# Substitutions in a minibinder against Baseplate

The target is Baseplate, from Hyphomicrobiales.

Target sequence: MPIPDHLHWQHRVFPGPKADWGAAVVGIADLEQSMRIICLTPKLSVPTEPEKFCNALDYIDRPPAIAIPRISQEIWDALAKWEPRIVVERVEVEAVGFHHFRTPVFWRPREDVIGELLQTDIELREAA

Starting binder sequence: SPNKAIGMQVIPKEDYYLFIFKMPDGKYWAKRIDKEKIKEEQVEEILKILTEEQRKRFLDILNQ

Predicted complex (target, then binder):
Amino acid sequence: MPIPDHLHWQHRVFPGPKADWGAAVVGIADLEQSMRIICLTPKLSVPTEPEKFCNALDYIDRPPAIAIPRISQEIWDALAKWEPRIVVERVEVEAVGFHHFRTPVFWRPREDVIGELLQTDIELREAA
Amino acid sequence: SPNKAIGMQVIPKEDYYLFIFKMPDGKYWAKRIDKEKIKEEQVEEILKILTEEQRKRFLDILNQ
């Protein structure tokens, strides 16, 4: 299934009195899934696109003073490059356990200059 | 100050600055400012969380 058109999603987010709120929720969920895929998939996962995705997970075994700047940079750069339908406004990074970081990302759809910031939490930890 | 950063680090890149702020609650906030187009409202938002000394350093970086 193709990812919803950002313009189509924008019309549903700013509805008149009888708009379909269910469709707007689906559009946001698709964007959040894309963000998680981008941030949690290592670079070199697709050999023909070696720069695609994100190496934030490479840094979860480092001390927080080293890990946090690298994670912040990796997440922001990857989202800015590979998910053009969003604008990232802030990334928070918190060490929450052994090899485990919580990264709330604050963002909005690219054409939504009026809307409230959205928050998507990306959990960085070792895969089970 | 109720919500001022207690530390500020800058990572300069070719096209942007990545600022990392250590907040009083122990969390870190990252903000990116594009060198080619610095938006006044983005700068104003950042200034709200900076001490006076941090503001001077921040503005010096943006004006270089």
């Amino acid at each position: 299934m193709p990812i919803p058109d950002h313009l189509h999603w924008q019309h549903r987010v700013f509805p008149g009195p009888k708009a379909d709120w269910g469709a707007a929720v689906v559009g946001i969920a698709d964007l959040e899934q894309s963000m998680r895929i981008i941030c949690l998939t290592p670079k070199l996962s697709v050999p023909t696109e070696p720069e695609k995705f994100c190496n934030a997970l490479d840094y979860i075994d480092r001390p927080p003073a080293i890990a946090i700047p690298r994670i912040s940079q990796e997440i922001w750069d990857a989202l800015a490059k590979w998910e053009p339908r969003i604008v990232v406004e802030r990334v928070e990074v918190e060490a929450v356990g052994f090899h485990h970081f919580r990264t709330p990302v604050f963002w909005r759809p690219r054409e939504d200059v009026i809307g409230e910031l959205l928050q998507t939490d990306i959990e960085l930890r070792e895969a089970a | 100050s109720p919500n001022k950063a207690i530390g500020m680090q800058v990572i300069p890149k070719e096209d942007y600055y990545l600022f990392i702020f250590k907040m009083p609650d122990g969390k870190y906030w990252a903000k990116r400012i594009d060198k080619e187009k610095i938006k006044e409202e983005q700068v104003e938002e950042i200034l709200k969380i900076l001490t006076e000394e941090q503001r001077k350093r921040f503005l010096d970086i943006l004006n270089q």

Every structure and every effect on binding described here is computed, not measured.

## Design 1: Q9K+R32L

Binder Gln9, on strand 1, becomes lysine, and Arg32, on strand 3, becomes leucine. The starting binder cannot be placed reliably on the target, so neither has contacts we can assign. The pair ranks worse. Its placement is also uncertain, leaving no structural explanation, and the starting sequence remains the current lead.

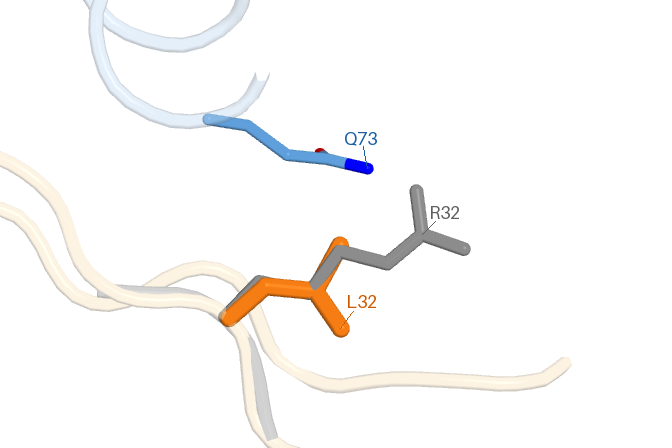
R32L near target Gln73, with the old binder laid onto the new pose, the old side chain in gray, the new one in orange and the target in blue. Throughout, dashed lines are the polar contacts of just the one model drawn; the description keeps to bonds found in a majority of the models.

## Design 2: A30S

This substitution adds a hydroxyl to binder Ala30, a strand 3 residue with no assignable contacts. Predicted affinity rises sharply, and A30S is carried forward.

The binder now has a defined pose. Its Ser30 pairs backbone to backbone with target Val91, makes a second hydrogen bond to that residue's backbone, and bonds to target Trp76. A small polar side chain probably suits this spot because it can link the target's strand and helix without crowding either.

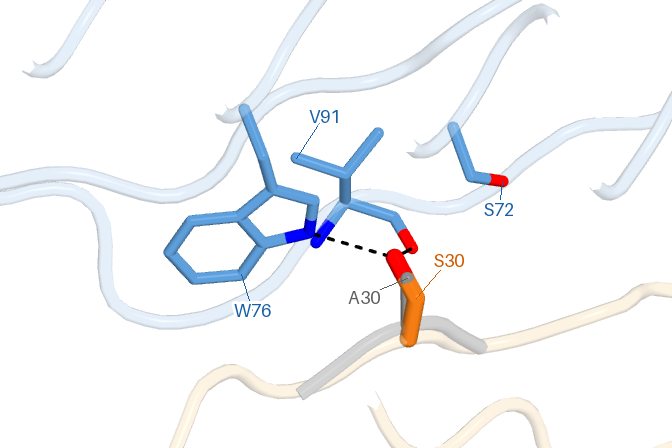
A30S with target Ser72, Trp76 and Val91.

## Design 3: W29E

Glutamate replaces binder Trp29, which lies on strand 3 against target Arg90 and Glu92 and hydrogen-bonds to the latter. The modelled interaction gets weaker. Glu29 still touches Arg90 but brings a negative charge close to Glu92. That repulsion and the loss of the indole may outweigh a new salt bridge from binder Lys27 to target Glu94.

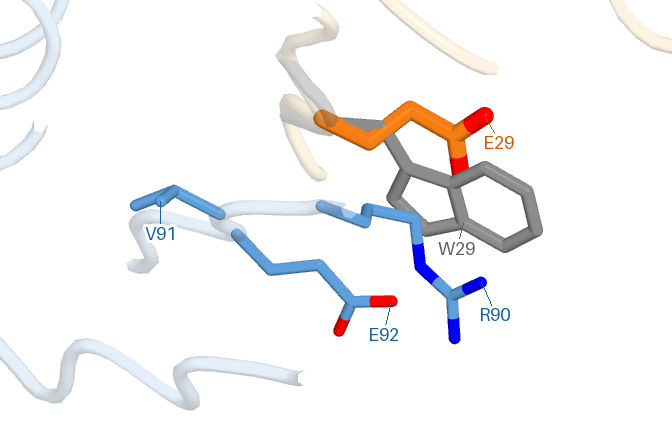
W29E beside target Arg90, Val91 and Glu92.

## Design 4: K13Y

Lys13, in a binder loop, hydrogen-bonds to target Gln73. Changing it to tyrosine is computed to be unfavorable. Tyr13 keeps the hydrogen bond and also rests against Gln73, but binder Ile11 loses its own contact there, so the ring may merely displace a useful neighbor.

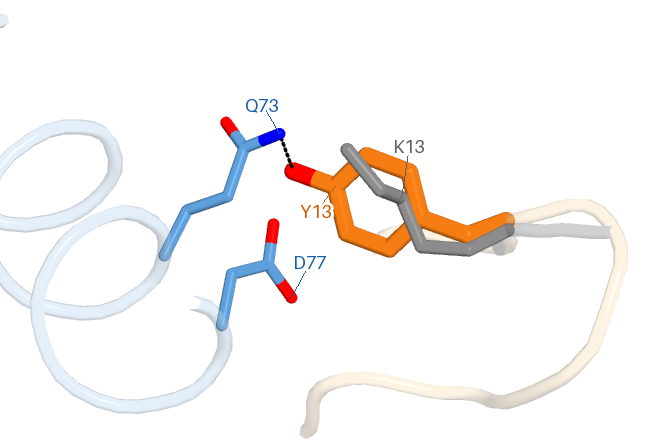
K13Y with target Gln73 and Asp77.

## Design 5: Y28A+S30W

On binder strand 3, Tyr28 becomes alanine and Ser30 becomes tryptophan. Tyr28 leans on target Ile68 and pairs with the Val93 backbone, while Ser30 bonds to target Trp76 and Val91. The design ranks far worse and no longer settles into a reliable pose. Tryptophan is probably too large for the serine's place, though removing the tyrosine ring could also contribute.

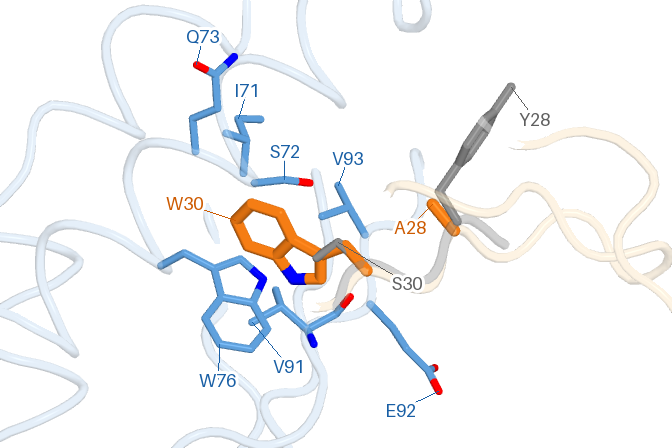
Y28A+S30W laid onto the earlier design's pose, among target residues including Ser72, Trp76, Val91 and Val93.

## Design 6: R32N

Binder Arg32 lies against target Trp76, and here it is shortened to asparagine. Predicted affinity falls. Asn32 still reaches Trp76, so the contacts alone do not explain the loss, although a long, positive side chain is generally a good partner for an indole.

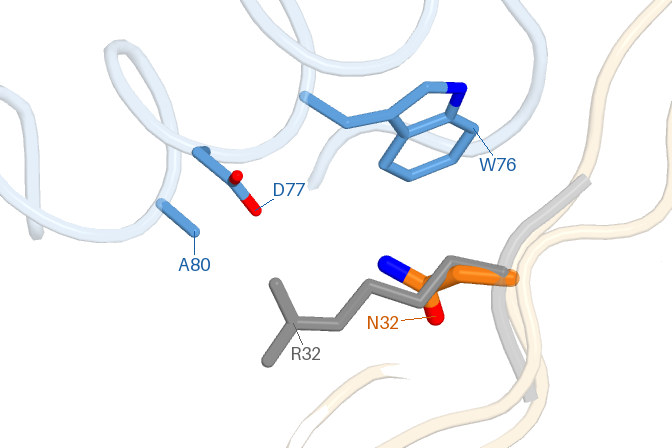
R32N facing target Trp76, Asp77 and Ala80.

## Design 7: R32I

The same binder arginine on target Trp76 now gives way to isoleucine. This is predicted to be deleterious. Ile32 also keeps the contact. Since neither a polar nor a hydrophobic replacement matches arginine, its reach or charge probably matters, plausibly because target Asp77 is nearby.

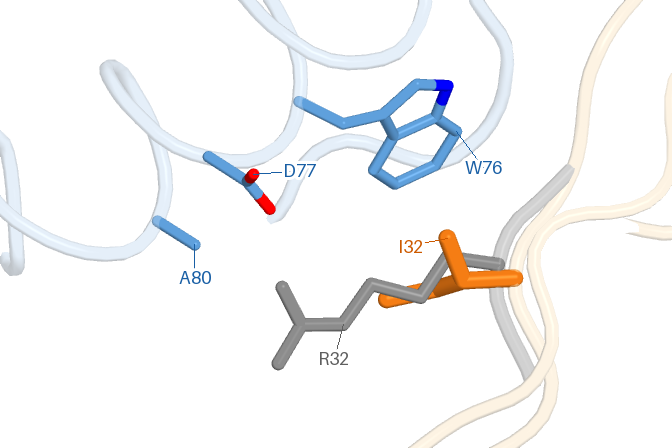
R32I facing target Trp76, Asp77 and Ala80.

## Design 8: I11H+K13N

Histidine replaces binder Ile11 on strand 1, and asparagine replaces Lys13. Both old residues meet target Gln73, the first by packing and the second by a hydrogen bond. The pair is predicted to be neutral and is not kept.

His11 packs against target Pro69 instead, and Asn13 has no lasting contact. Binder Tyr16 gains a hydrogen bond to target Gln73 and a contact with Asp77, while binder Lys31 stops packing against target Arg90. Gains and losses appear to cancel.

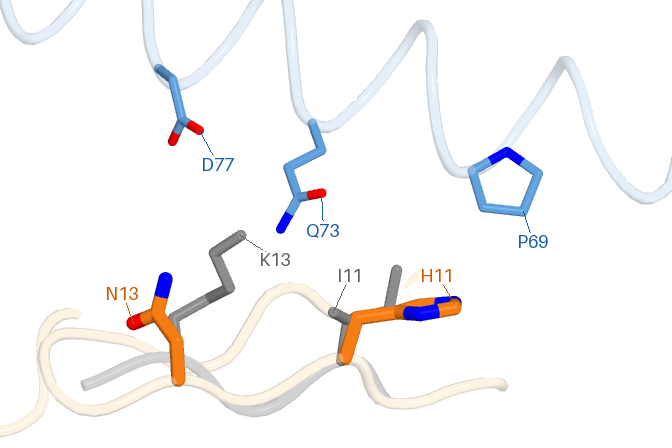
I11H+K13N with target Pro69, Gln73 and Asp77.

## Design 9: Y28E

Binder Tyr28, which touches target Ile68 and pairs with Val93, becomes glutamate. The modelled interaction gets much weaker. Both contacts survive, but binder Trp29 loses its hydrogen bond to target Glu92, and binder Lys31 trades target Arg90 for the Glu89 backbone. A carboxylate against hydrophobic Ile68 is probably costly, since it sheds water without gaining a polar partner.

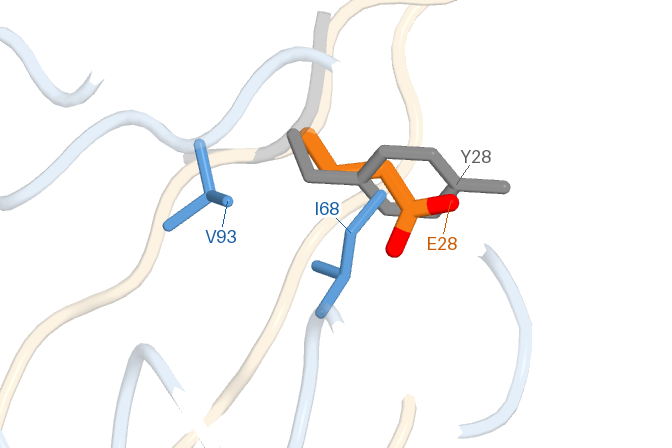
Y28E beside target Ile68 and Val93.

## Design 10: Y28T

Threonine now takes the place of binder Tyr28 against target Ile68 and Val93. The design ranks worse. Thr28 retains both contacts, yet the bond from binder Trp29 to target Glu92 again disappears. The penalty is smaller than with glutamate, suggesting that losing the ring costs something and adding a charge costs more.

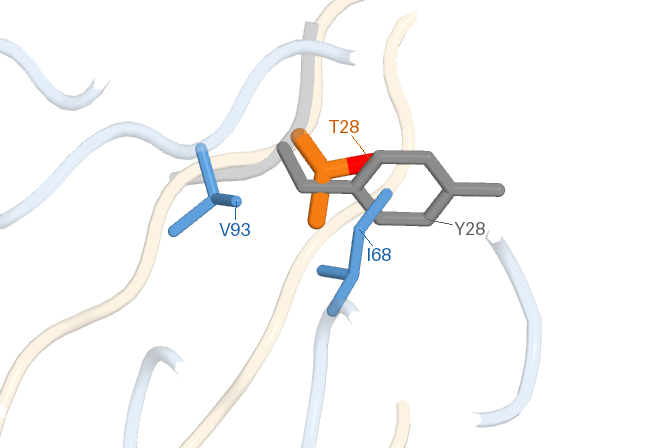
Y28T beside target Ile68 and Val93.

## Design 11: Y28I+K31V

Isoleucine replaces binder Tyr28 at target Ile68 and Val93, and valine replaces binder Lys31, which lies against the like-charged target Arg90. Predicted affinity falls steeply.

Ile28 preserves the tyrosine's contacts, Val31 only grazes the target, and binder Lys27 comes away from target Glu94. Hydrophobicity alone may not be enough at position 28, but the two substitutions cannot be judged separately.

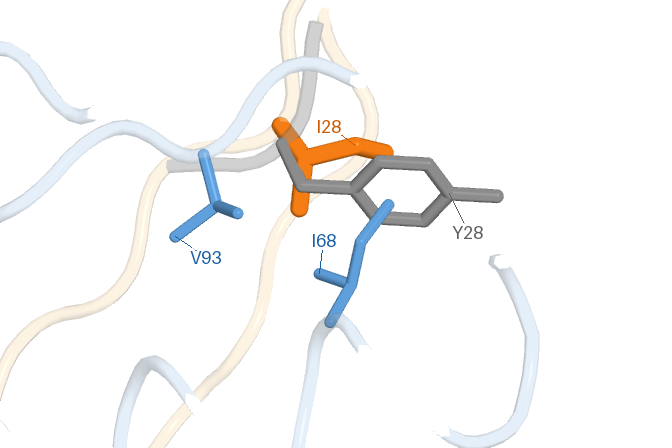
Y28I with target Ile68 and Val93.

## Design 12: K13E+Y28H

Binder Lys13, hydrogen-bonded to target Gln73, becomes glutamate, and binder Tyr28, at target Ile68 and Val93, becomes histidine. The combination is computed to be favorable, and both substitutions join A30S in the current lead.

Each new residue keeps its predecessor's contacts. Elsewhere, binder Gln9 and Ile11 gain contact with target Pro69, binder Tyr16 bonds to target Gln73, and binder Lys31 stops packing against target Arg90. A smaller ring at position 28 may let the sheet sit closer to the target helix, but the charge reversal at 13 could equally contribute.

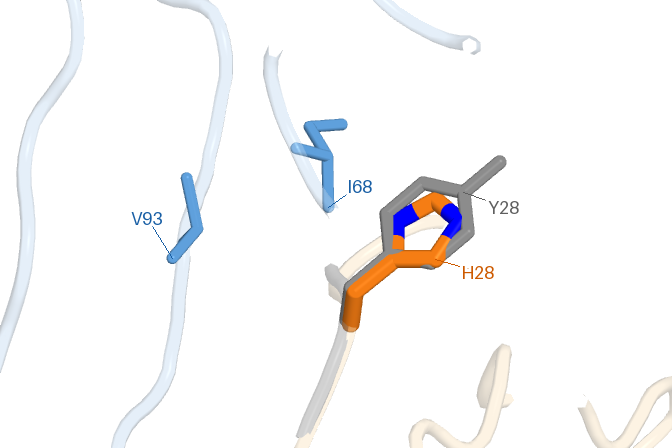
Y28H with target Ile68 and Val93.

## Design 13: W29E

W29E returns in the new background, where binder Trp29 still covers target Arg90 and Glu92 and bonds to the latter. Predicted affinity is about unchanged, and tryptophan stays. As in design 3, Glu29 touches Arg90 and sits near the negative Glu92. The contacts do not show why this is now tolerated; the value of the indole seems to depend on its surroundings.

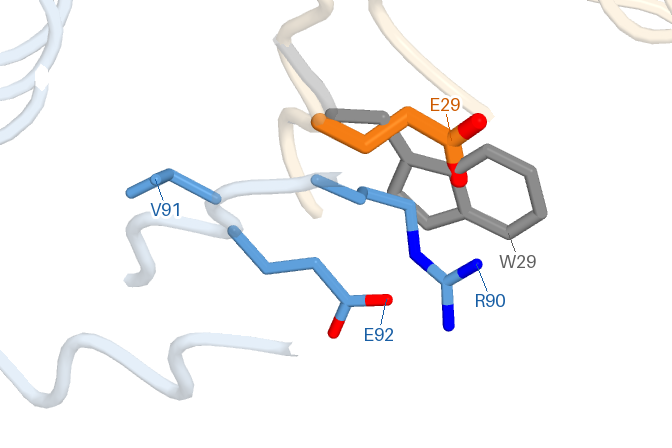
W29E with target Arg90, Val91 and Glu92.

## Design 14: I11L+K31R

Binder Ile11, resting on target Pro69 and Gln73, becomes leucine. Binder Lys31, which now just brushes target Trp76, Glu89 and Arg90, becomes arginine. The pair is predicted to be strongly deleterious.

Leu11 keeps the same partners, whereas Arg31 presses against target Arg90, bringing two positive charges together. That repulsion is a likely contributor, even though binder Glu45 is no longer close to the like-charged target Glu89.

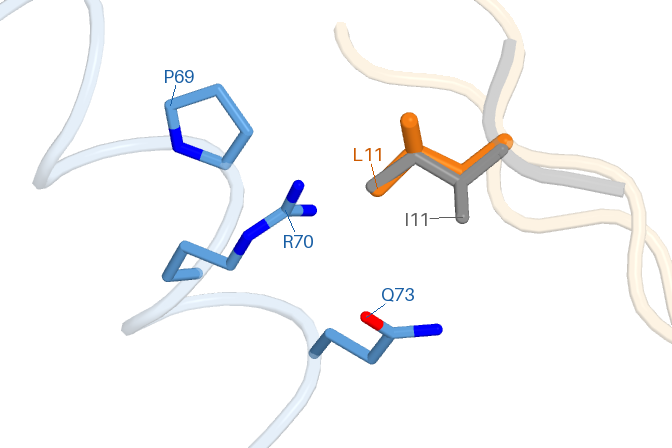
I11L near target Pro69, Arg70 and Gln73.

## Design 15: K31R

Here binder Lys31, with its marginal contacts, changes to arginine alone. The modelled interaction gets weaker. Arg31 again lies against target Arg90, supporting repulsion as the cause. The loss is smaller than in design 14, so I11L probably adds its own cost there, perhaps because leucine's branching fits the helix surface less well.

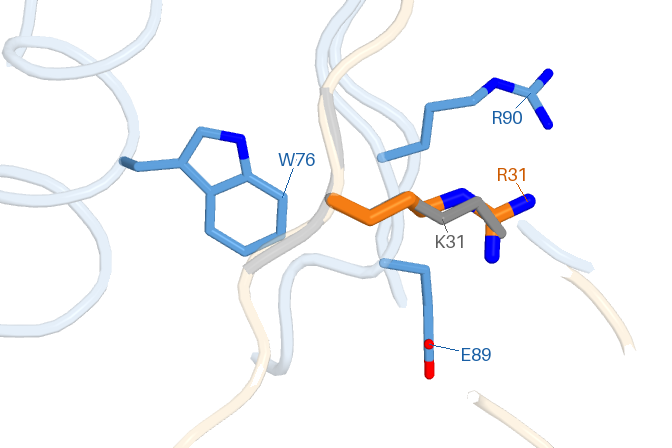
K31R with target Trp76, Glu89 and Arg90.

## Design 16: L18Y

Tyrosine replaces Leu18, on binder strand 2, which nestles against target Ser72, Gln73 and Trp76. The design ranks far worse.

Tyr18 contacts target Gln73 and Asp77 and hydrogen-bonds to the aspartate, but gives up Ser72 and Trp76. Binder Tyr16 loses its bonds to Gln73 and Asp77, and binder Ser30 loses its bond to Trp76. The larger side chain apparently does not fit, gaining one hydrogen bond at the expense of the surrounding network.

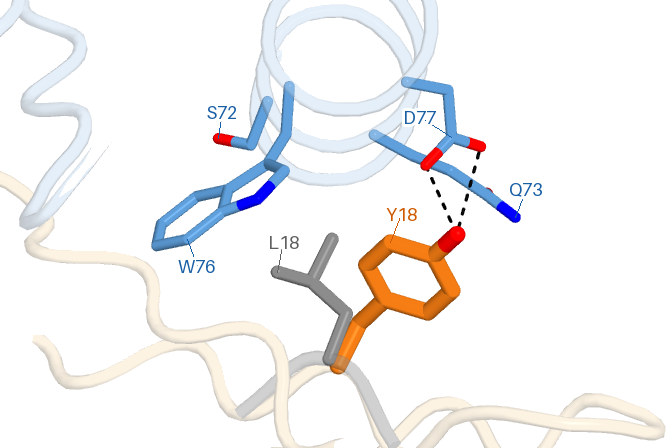
L18Y against target Ser72, Gln73, Trp76 and Asp77.

## Design 17: K27W+S30V

Binder Lys27, lying on target Glu94 near the positive Arg102, becomes tryptophan. Binder Ser30, bonded to target Trp76 and Val91, becomes valine. Predicted affinity falls.

Trp27 spreads over target Glu92, Val93, Glu94, Arg102 and Pro104 and hydrogen-bonds to Glu94. Val30 touches target Ser72, Trp76 and Val91 and keeps the backbone pairing, but lacks the serine's other hydrogen bonds. Their loss may outweigh the added packing, although neither substitution is tested alone.

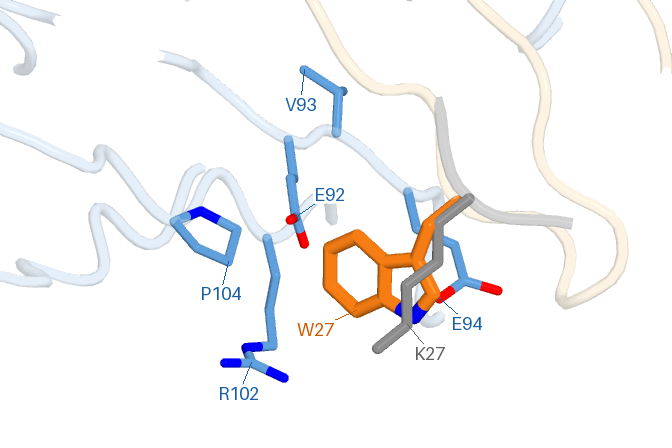
K27W with target Glu92, Val93, Glu94, Arg102 and Pro104.

## Design 18: Q9F+H28T

Phenylalanine replaces binder Gln9 at target Pro69, and threonine replaces binder His28 at target Ile68 and Val93. Together they are computed to be highly unfavorable.

Phe9 scarcely reaches Pro69. Thr28 holds its contacts, but binder Lys27 leaves target Glu94 and binder Trp29 loses its bond to target Glu92. This echoes design 10 and suggests that a ring at 28 helps position its neighbors, though Phe9 may share the blame.

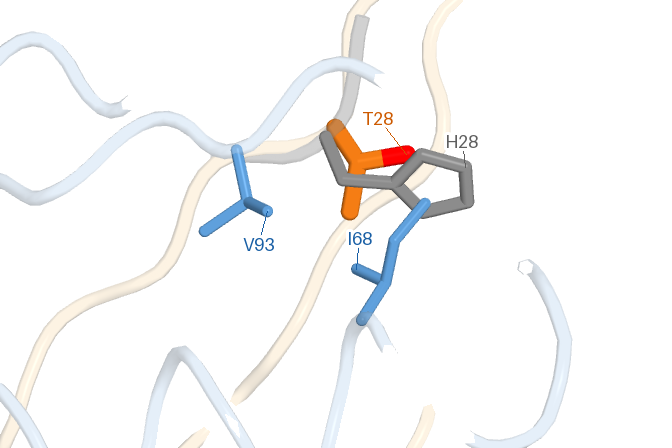
H28T beside target Ile68 and Val93.

## Design 19: E36S

Glu36, a binder loop residue with no persistent target contact, becomes serine. The design ranks about the same, and the current lead is retained. Ser36 does not engage the target either, which probably explains the indifference. Binder Glu45 moves away from target Glu89 with no evident benefit.

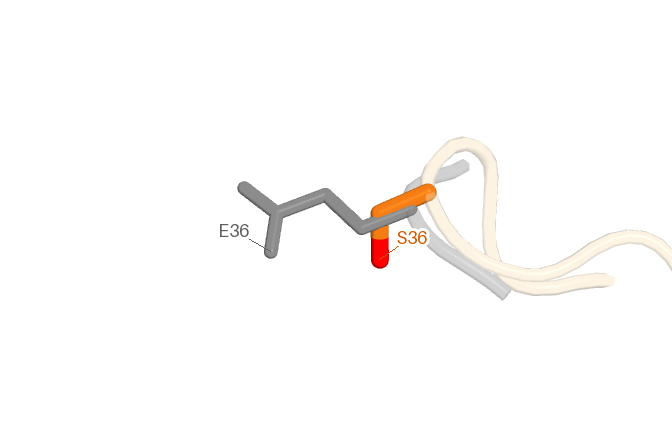
E36S, with no target residue close enough to be drawn.

## The final design: K13E+Y28H+A30S

The best design overall is design 12. It ranks far better than the start and has a confidently predicted interface.

Final binder sequence: SPNKAIGMQVIPEEDYYLFIFKMPDGKHWSKRIDKEKIKEEQVEEILKILTEEQRKRFLDILNQ

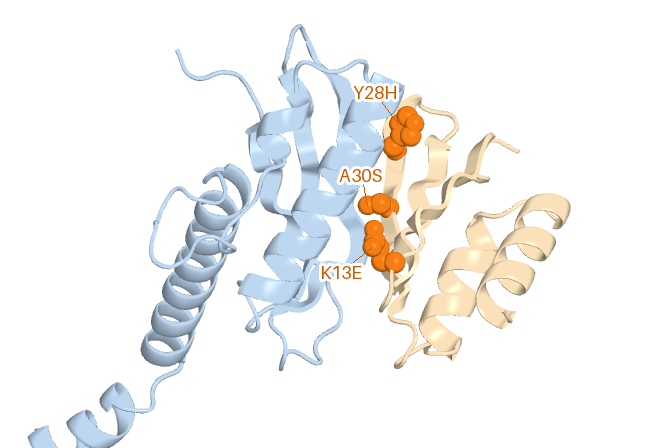
The whole final complex, with the target in pale blue, the binder in pale orange and the side chains that differ from the start as orange spheres.

## What this target wants from a binder

The predictions favor a sheet that pairs one strand with target Val91 and Val93 and lays its face on the target helix from Ile68 to Asp77. The clearest preference is serine at binder position 30, small and able to hydrogen-bond to both target Trp76 and Val91. At binder position 28 they favor a ring, histidine or tyrosine, against target Ile68.

Along that helix, the favored binder residues are isoleucine at 11, leucine at 18 and arginine at 32, which in the final model lies on target Trp76 and forms a salt bridge with Asp77. Binder Glu13 and Tyr16 supply hydrogen bonds to target Gln73, while binder Gln9 and Ile20 cover target Pro69. Binder Trp29 outranks glutamate in only one of two backgrounds.

The predictions argue against glutamate or threonine at binder position 28, the bulk of tyrosine at 18 and arginine at 31 opposite target Arg90. Less certainly, they also disfavor larger, nonpolar side chains at 30, where extra packing does not appear to make up for the serine's hydrogen bonds.